# An antibody Fv against a putative Se/S carrier protein-like domain

The starting design is an antibody Fv that meets its target, a putative Se/S carrier protein-like domain-containing protein from Bacillota, through its heavy-chain loops. All structures and outcomes here are computed predictions, not laboratory measurements.

Target: MDYYLFAARSVTHAQRMERLLSDAGISAKIRRAGATITERGCGYTLEIPRRHAARAMQACRAGGVLPVKVLFVSDDGMQEVEL

Starting design: VH: QVQLPESGPRLVKPSETLSLTCSVSGESVDDLIYAWTWIRQHPGKGLEWIGNIQVFGPPKYSPSLKTRLTISIDTSKNQFYLRLNSATAADTAVYYCARRYRLRVVIIGGQSRIDVWGQGTTVTVSS VL: DIVMTQSPLSLPVTPGEPASISCRSSQSLLSSDGYNDLDWYLQKPGQSPQLLIYLASNRASGVPDRFSGSGSGTYFTLKISRVEAEDVGVYYCMQDLTYPLTFGQGTKVEIK

Here is the predicted structure of the unmutated complex.
Amino acid sequence: MDYYLFAARSVTHAQRMERLLSDAGISAKIRRAGATITERGCGYTLEIPRRHAARAMQACRAGGVLPVKVLFVSDDGMQEVEL
Amino acid sequence: QVQLPESGPRLVKPSETLSLTCSVSGESVDDLIYAWTWIRQHPGKGLEWIGNIQVFGPPKYSPSLKTRLTISIDTSKNQFYLRLNSATAADTAVYYCARRYRLRVVIIGGQSRIDVWGQGTTVTVSS
Amino acid sequence: DIVMTQSPLSLPVTPGEPASISCRSSQSLLSSDGYNDLDWYLQKPGQSPQLLIYLASNRASGVPDRFSGSGSGTYFTLKISRVEAEDVGVYYCMQDLTYPLTFGQGTKVEIK
Repeated sequence: MDYYLFAARSVTHAQRMERLLSDAGISAKIRRAGATITERGCGYTLEIPRRHAARAMQACRAGGVLPVKVLFVSDDGMQEVEL
Repeated sequence: QVQLPESGPRLVKPSETLSLTCSVSGESVDDLIYAWTWIRQHPGKGLEWIGNIQVFGPPKYSPSLKTRLTISIDTSKNQFYLRLNSATAADTAVYYCARRYRLRVVIIGGQSRIDVWGQGTTVTVSS
Repeated sequence: DIVMTQSPLSLPVTPGEPASISCRSSQSLLSSDGYNDLDWYLQKPGQSPQLLIYLASNRASGVPDRFSGSGSGTYFTLKISRVEAEDVGVYYCMQDLTYPLTFGQGTKVEIK
């Protein structure tokens, strides 16, 4: 199953994104980032199903709280989306 | 099955705006991993990248065209657009819309490539 | 801008024989993640281009294994081990490392 990770630099940043997603009807839980993501300066992630990712990004943009990085997870591994 | 038909006027007068639409079917233009791309091919010549747009990122334009060029996207219609102001005969070409896959390596394998092309539409700029 | 130079520009071939096309870039196409951002496209007569090879050496879905890509840095090669009549058309290399994306001039492959 393909999904995205919206990366945040702090728990506060992640909580603000989670609130914006919840207001848009998207349930996403804050998780501590894995070692690979932590090495890139991002401590927290929100897991977002592929089908919700566009709505999630729109909610973040409308709320002015953007992920530091967006990662795509698939059978091919974890790759950064170039925005 | 992803399809990218181009549409718009086939004849444009000099100094007017060249406007094309790419209608995307089989997937959504707001998918985060793709950039929606315009490429042209002048008569008897090779391929020239014009620009691309990702729905949540800034558009990217060829430096030679950027002062006249706008690429935009309408997610509600599942379309993206090309506008090239102040057309001249040098803009006569076949115009393709295309899908560009845009991912970078984090753990395994980077992937960036143009993997789906429209059938192309010829635009002639003449009086 | 990264200039892409193809050789030869015209390649008459006999079916069943091998063919080779080279592509040289004005700058290294090796990205920081260790991949060469060099793709190959084929434009068959009257058709739009189609992806053959990405990241220098990976065949796109549905591309026959007689096509292979190799190379690194500034010099890349597309090989067809046994040319078939359906392989005629114009082959383009393209760099996808940095904007603007740039293509080679094209190599026209035709049956002699």

HC and LC denote the binder's heavy and light chains, and residues without a prefix belong to the target. Numbering is sequential along each chain, not an antibody scheme.

CDR-H1 sits against strand residues Y4, F6 and F72 and helix residues R50, A53 and A54. CDR-H2 reaches M57, R61 and L83, while CDR-H3 runs alongside M78 to E82. Each design is compared with the parent, meaning the best design so far.

## 1. HC V106E

Q: HC V106, in CDR-H3, packs against R40, Q79 and E80, and its backbone hydrogen-bonds to R40. Is HC V106E a predicted gain or loss for binding?

A: Seemingly neither, so the parent stays. The glutamate forms a salt bridge with R40 but lies near the like-charged E80, and HC I107 loses its backbone hydrogen bond to M78. These effects may cancel.

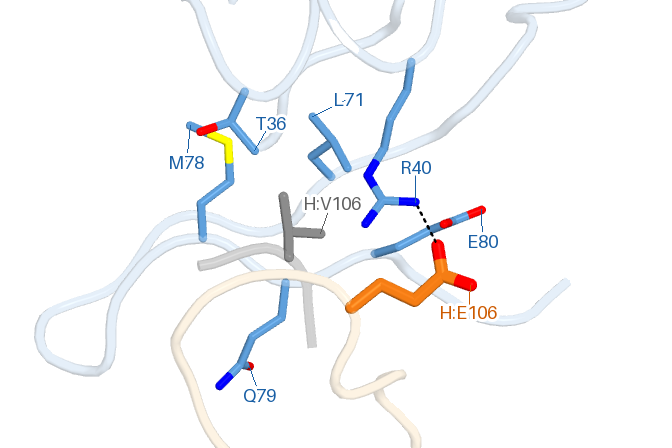
HC V106E near R40, Q79 and E80, with the old side chain gray, the new one orange and target residues blue. Here and below, any dashes link polar atoms that lie close in one sampled model; some don't hold up in repeat predictions, and the text doesn't count them.

## 2. HC I33A/L103W/R104L

Q: HC I33 packs against Y4 and F72, HC L103 against F72, Q79 and V81, and HC R104 against E82 while pairing backbones with E80. Does HC I33A/L103W/R104L enhance predicted binding?

A: No, it greatly reduces it, and the parent stays. No reliable pose emerges. Lost packing or a crowded tryptophan could be responsible, but the mutations cannot be judged separately.

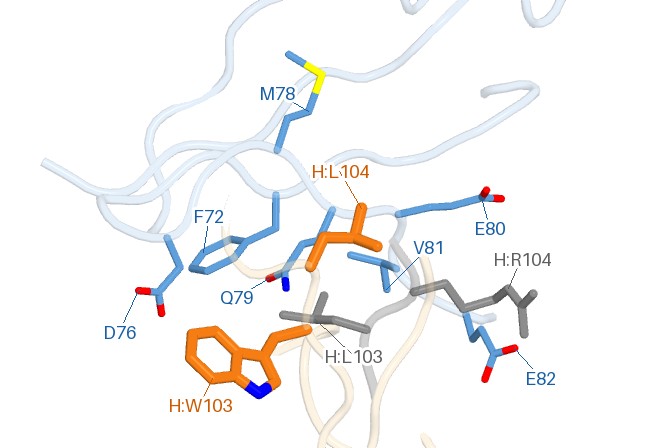
HC L103W/R104L laid onto the parent's pose, near F72 and Q79 to E82.

## 3. HC Y101F/V105S

Q: In CDR-H3, HC Y101 grazes F72 and Q79, and HC V105 makes no lasting contact. Is HC Y101F/V105S predicted to be better, worse or a tie?

A: Better, and it becomes the parent. HC F101 has no stable contact, while HC S105 brushes R40, M78 and Q79. The backbone bond to M78 shifts from HC I107 to HC V106, suggesting a better fit along the strand, though neither mutation can take sole credit.

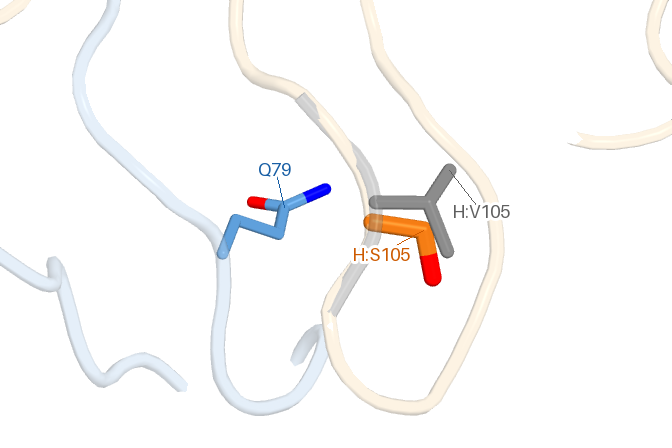
HC V105S beside Q79.

## 4. HC I108L

Q: HC I108, in CDR-H3, only skims D76. Is HC I108L expected to harm or help?

A: It apparently helps, and is carried forward. The leucine lightly touches M78 instead. Moving the side-chain branch away from the backbone may ease the loop's shape, but such faint contacts do not explain the gain.

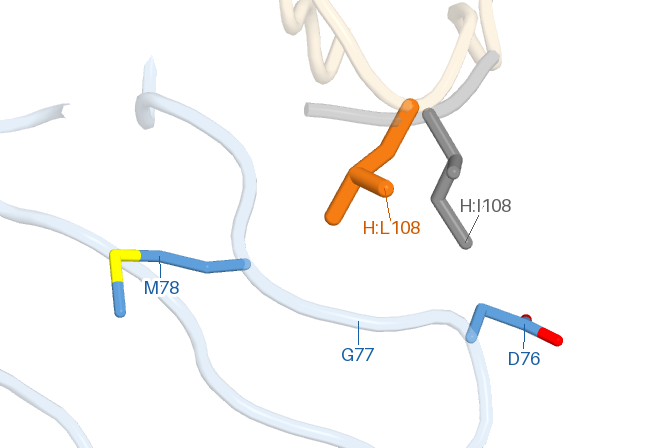
HC I108L with D76, G77 and M78.

## 5. HC Q111R

Q: HC Q111, in CDR-H3, hydrogen-bonds to D76 and Q79 and packs against Q79. Where does HC Q111R land relative to the parent in predicted binding?

A: Below it, so it is dropped. Arginine packs against both residues and forms a salt bridge with D76, while HC L32 loses its packing with F6. In this parent, the charge pair seemingly fails to repay the glutamine's hydrogen bonds.

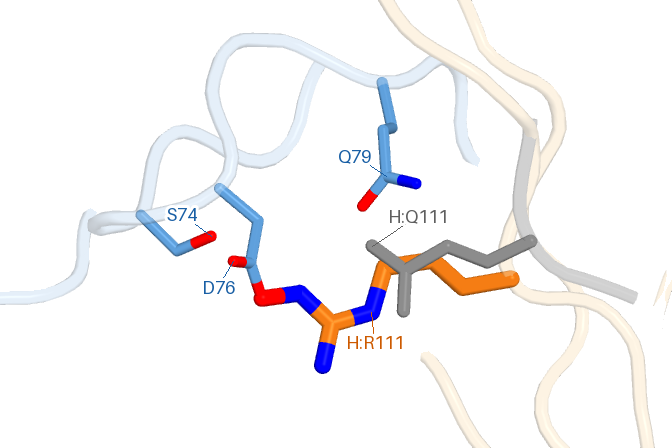
HC Q111R with S74, D76 and Q79.

## 6. HC G110F

Q: The neighboring HC G110 just grazes Q79. Could HC G110F boost predicted affinity?

A: No, it likely reduces it, and the parent stays. The ring only brushes E82, and HC Q111 loses its D76 hydrogen bond and Q79 packing. A nonpolar ring probably offers this acidic spot too little to offset the disturbance.

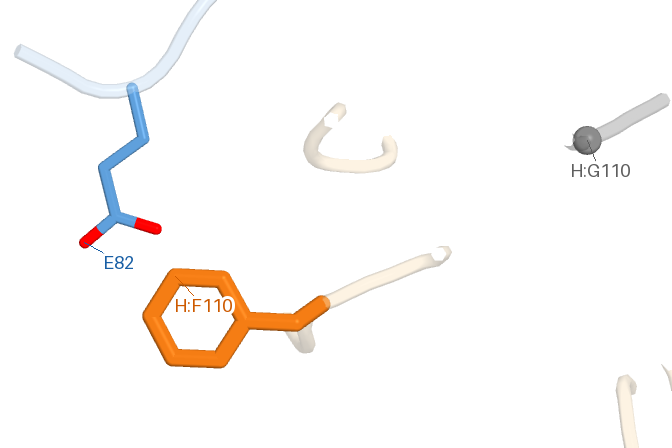
HC G110F near E82, with the old binder laid onto the new pose.

## 7. HC L103G

Q: HC L103 packs against F72, Q79 and V81. Would you expect HC L103G to be a gain or a loss?

A: A predicted gain, and the new parent. Glycine only skims Q79 and E80, but its neighbors engage. HC I33 trades packing with Y4 for V81, HC F101 packs against Q79, and HC R102 pairs backbones with E82. HC Q111 gives up its D76 bond and Q79 packing. Removing the side chain may let the loop settle against the strand.

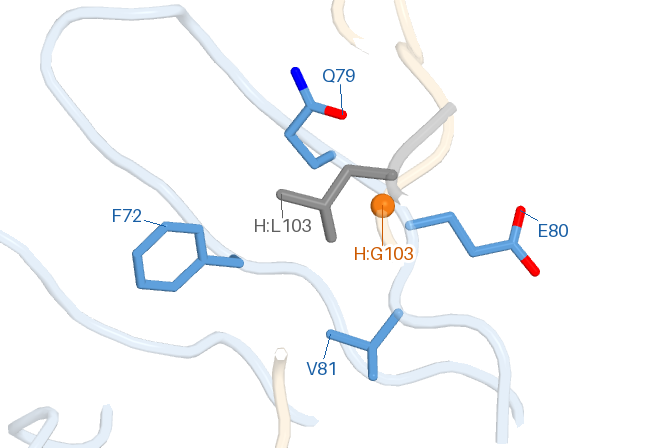
HC L103G with F72, Q79, E80 and V81.

## 8. HC G110H

Q: HC G110 still makes only glancing contact with Q79. Does HC G110H enhance modelled binding?

A: No, it is about unaltered, and the parent stays. Histidine hydrogen-bonds to E82 and HC E27 gains a salt bridge with R50, but HC V106 loses packing with M78. A polar ring may suit E82 better than phenylalanine does, although the parents differ.

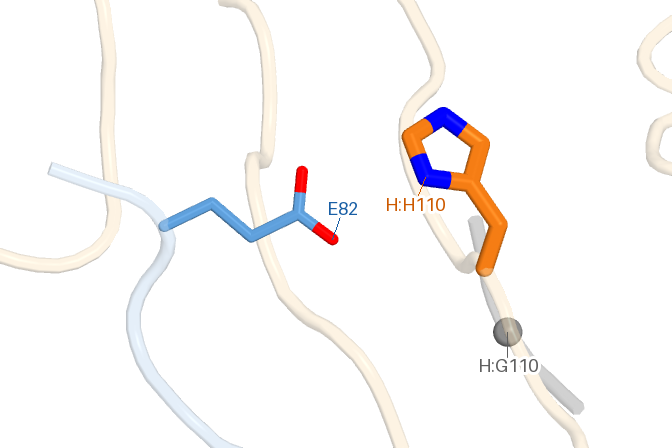
HC G110H near E82, with the old binder laid onto the new pose.

## 9. HC F56Q/G103S

Q: HC F56, in CDR-H2, lies against helix residues A54, M57, Q58 and R61, while HC G103 skims Q79 and E80. Is HC F56Q/G103S better, worse or a tie in the predictions?

A: Worse, so it is set aside. HC Q56 keeps most of the helix contacts, meeting R61 through a backbone hydrogen bond instead of packing. HC S103 hydrogen-bonds to Q79, but the backbone bonds from HC R102 to E82 and HC S105 to Q79 disappear. Either losing the ring or displacing CDR-H3 could be the cost.

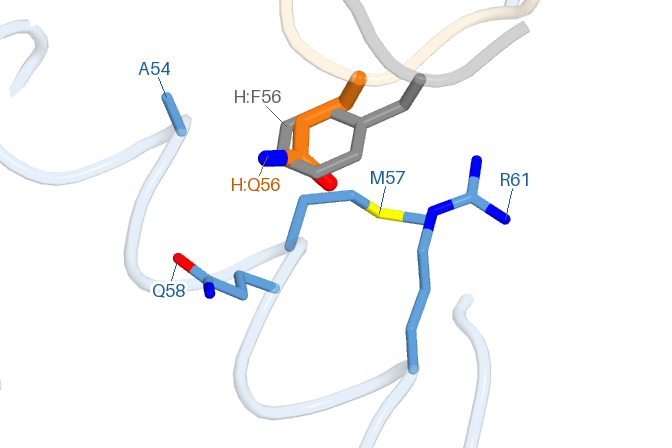
HC F56Q with A54, M57, Q58 and R61.

## 10. HC S28Y

Q: HC S28, in CDR-H1, has no lasting contact with the target. Is HC S28Y predicted to be harmful or helpful?

A: Neither, apparently, and the parent stays. The tyrosine finds no stable partner either, which probably explains the tie.

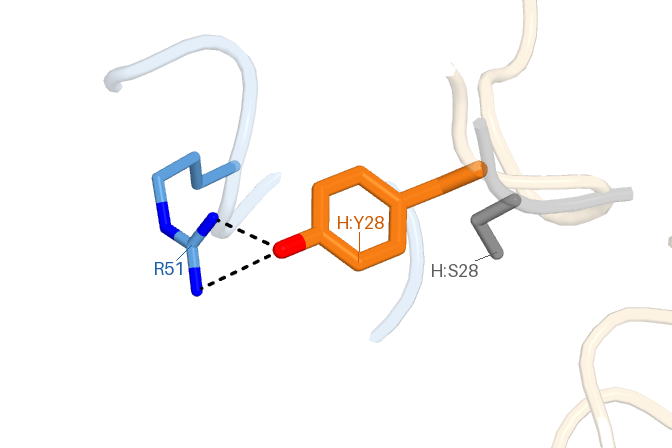
HC S28Y with R51.

## 11. HC F56Y/S105A/G109S

Q: HC F56 rests on the helix, the HC S105 backbone hydrogen-bonds to Q79, and HC G109 has no regular contact. Where does HC F56Y/S105A/G109S land in predicted binding?

A: Far below the parent, which stays. HC Y56 hydrogen-bonds to R61 and packs against it and M57, but leaves A54 and Q58. HC A105 keeps the backbone bond to Q79, and HC S109 adds another. Poorer helix coverage or a less flexible CDR-H3 may contribute, but the contacts hardly explain so large a drop.

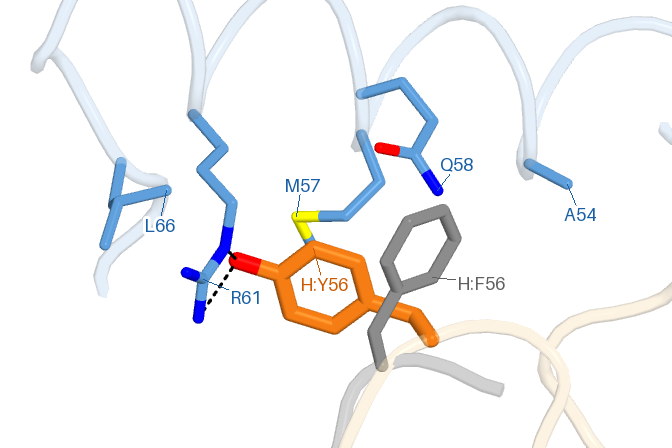
HC F56Y with A54, M57, Q58 and R61.

## 12. HC S28Y/G57K/Q111R

Q: HC S28 and, in CDR-H2, HC G57 make no lasting contacts, and HC Q111 now only grazes Q79. Could HC S28Y/G57K/Q111R boost predicted affinity?

A: Yes, it likely does, and all three are carried forward. HC K57 packs against the terminal L83, plausibly through its long hydrocarbon stem. HC Y28 finds no partner, HC R111 skims Q79, and HC R104 loses packing with E82. The lysine is a plausible source of the gain but is not tested alone. Arginine may cost less than in design 5 because the glutamine's hydrogen bonds are already gone.

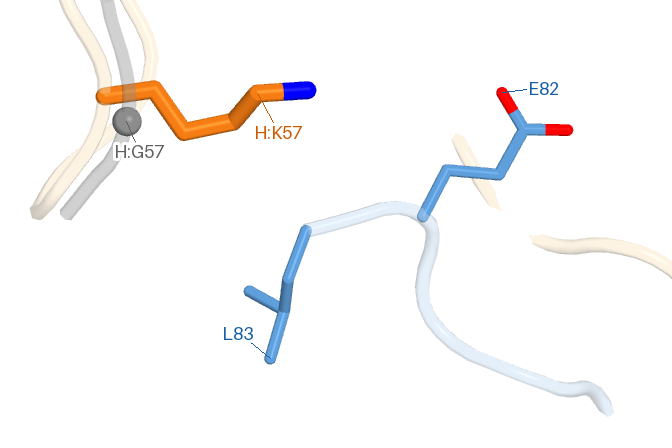
HC G57K with E82 and L83.

## 13. HC K60E/R102K

Q: HC K60, in CDR-H2, has no stable contact, while HC R102 holds E82 by a backbone hydrogen bond and a salt bridge. Is HC K60E/R102K a modelled gain or loss?

A: Seemingly a wash, so the parent stays. HC E60 finds no partner, and HC K102 merely brushes E80, V81 and E82. The contacts do not explain why losing both bonds costs so little.

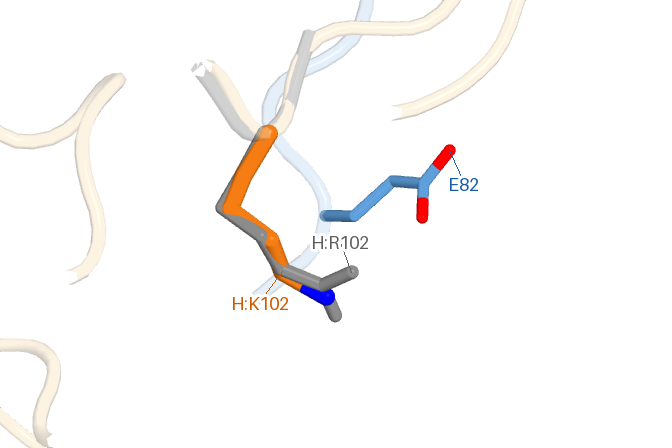
HC R102K beside E82.

## 14. HC D31V/Y34W

Q: In CDR-H1, HC D31 hydrogen-bonds to Y4 and forms a salt bridge with R50, which HC Y34 lightly touches. Does HC D31V/Y34W enhance predicted binding?

A: No, it sharply reduces it, and the parent stays. The model finds no dependable pose. Valine can make neither of the aspartate's side-chain bonds, a plausible cause, though the bulkier tryptophan may also interfere.

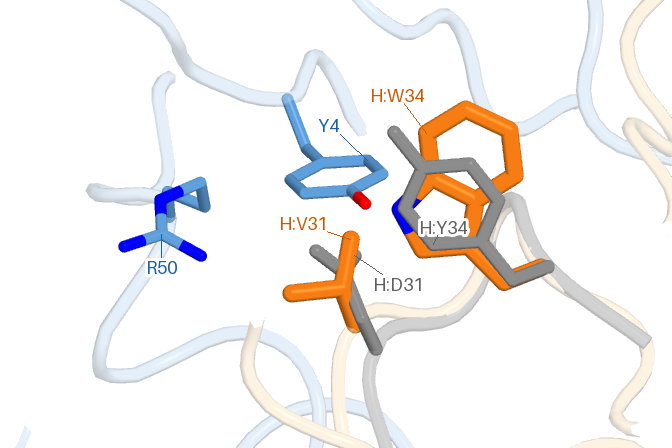
HC D31V/Y34W with Y4 and R50.

## 15. HC D31Y/K57M

Q: HC D31 links Y4 and R50, and HC K57 packs against L83. Is HC D31Y/K57M predicted to be better, worse or a tie?

A: Far worse, and it is dropped. HC Y31 hydrogen-bonds to D2 and packs against R50 and F72, while HC M57 touches M57, R61 and L83 on the target. HC D30 takes over the R50 salt bridge, but HC L32 loses F6 and HC I33 loses its backbone bond to Y4. As in design 14, the aspartate may be what positions CDR-H1, though neither design isolates it.

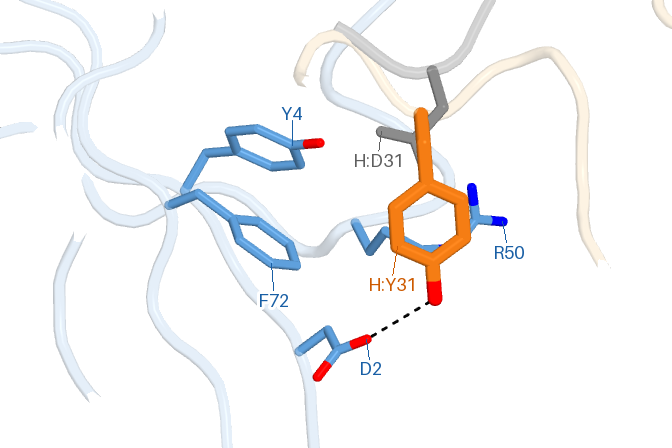
HC D31Y with D2, Y4, R50 and F72.

## What this target wants

Design 12 is the best overall, with a confidently modelled interface and far better predicted binding than the start. It carries HC S28Y/G57K/Y101F/L103G/V105S/I108L/Q111R and an unchanged LC.

Final design: VH: QVQLPESGPRLVKPSETLSLTCSVSGEYVDDLIYAWTWIRQHPGKGLEWIGNIQVFKPPKYSPSLKTRLTISIDTSKNQFYLRLNSATAADTAVYYCARRFRGRSVILGGRSRIDVWGQGTTVTVSS VL: DIVMTQSPLSLPVTPGEPASISCRSSQSLLSSDGYNDLDWYLQKPGQSPQLLIYLASNRASGVPDRFSGSGSGTYFTLKISRVEAEDVGVYYCMQDLTYPLTFGQGTKVEIK

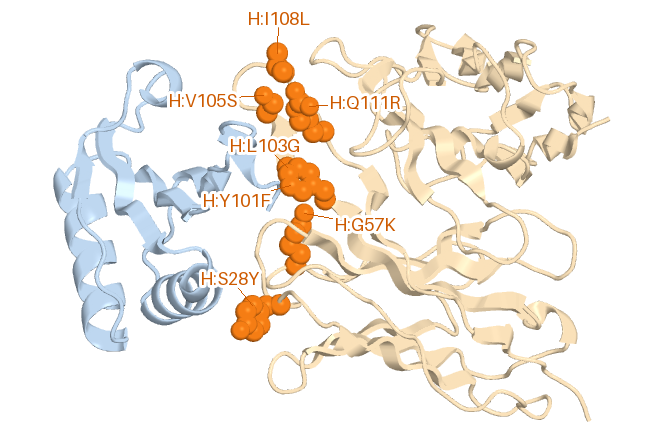
The final complex, with the target pale blue, the binder pale orange and side chains that differ from the start as orange spheres.

In CDR-H1, the predictions favor aspartate at HC 31, linking Y4 and R50, followed by nonpolar HC L32 against Y4, F6 and A53 and HC I33 against F72 and V81. In CDR-H2, they favor phenylalanine at HC 56 across the helix from A54 to R61, with lysine at HC 57 reaching L83. Support for these choices comes from contacts and combined mutations.

Along M78 to E82, the predictions favor backbone hydrogen bonds from HC R102, R104, S105 and V106, with HC F101 packing against F72 and Q79. The clearest single gains are glycine at HC 103, which appears to give the loop room, and leucine at HC 108.

They disfavor phenylalanine at HC 110 and combinations that replace HC D31 or HC F56 or put a side chain back at HC 103. Adding a salt bridge or hydrogen bond at the expense of existing contacts, as in designs 1, 5 and 8, brings no predicted gain.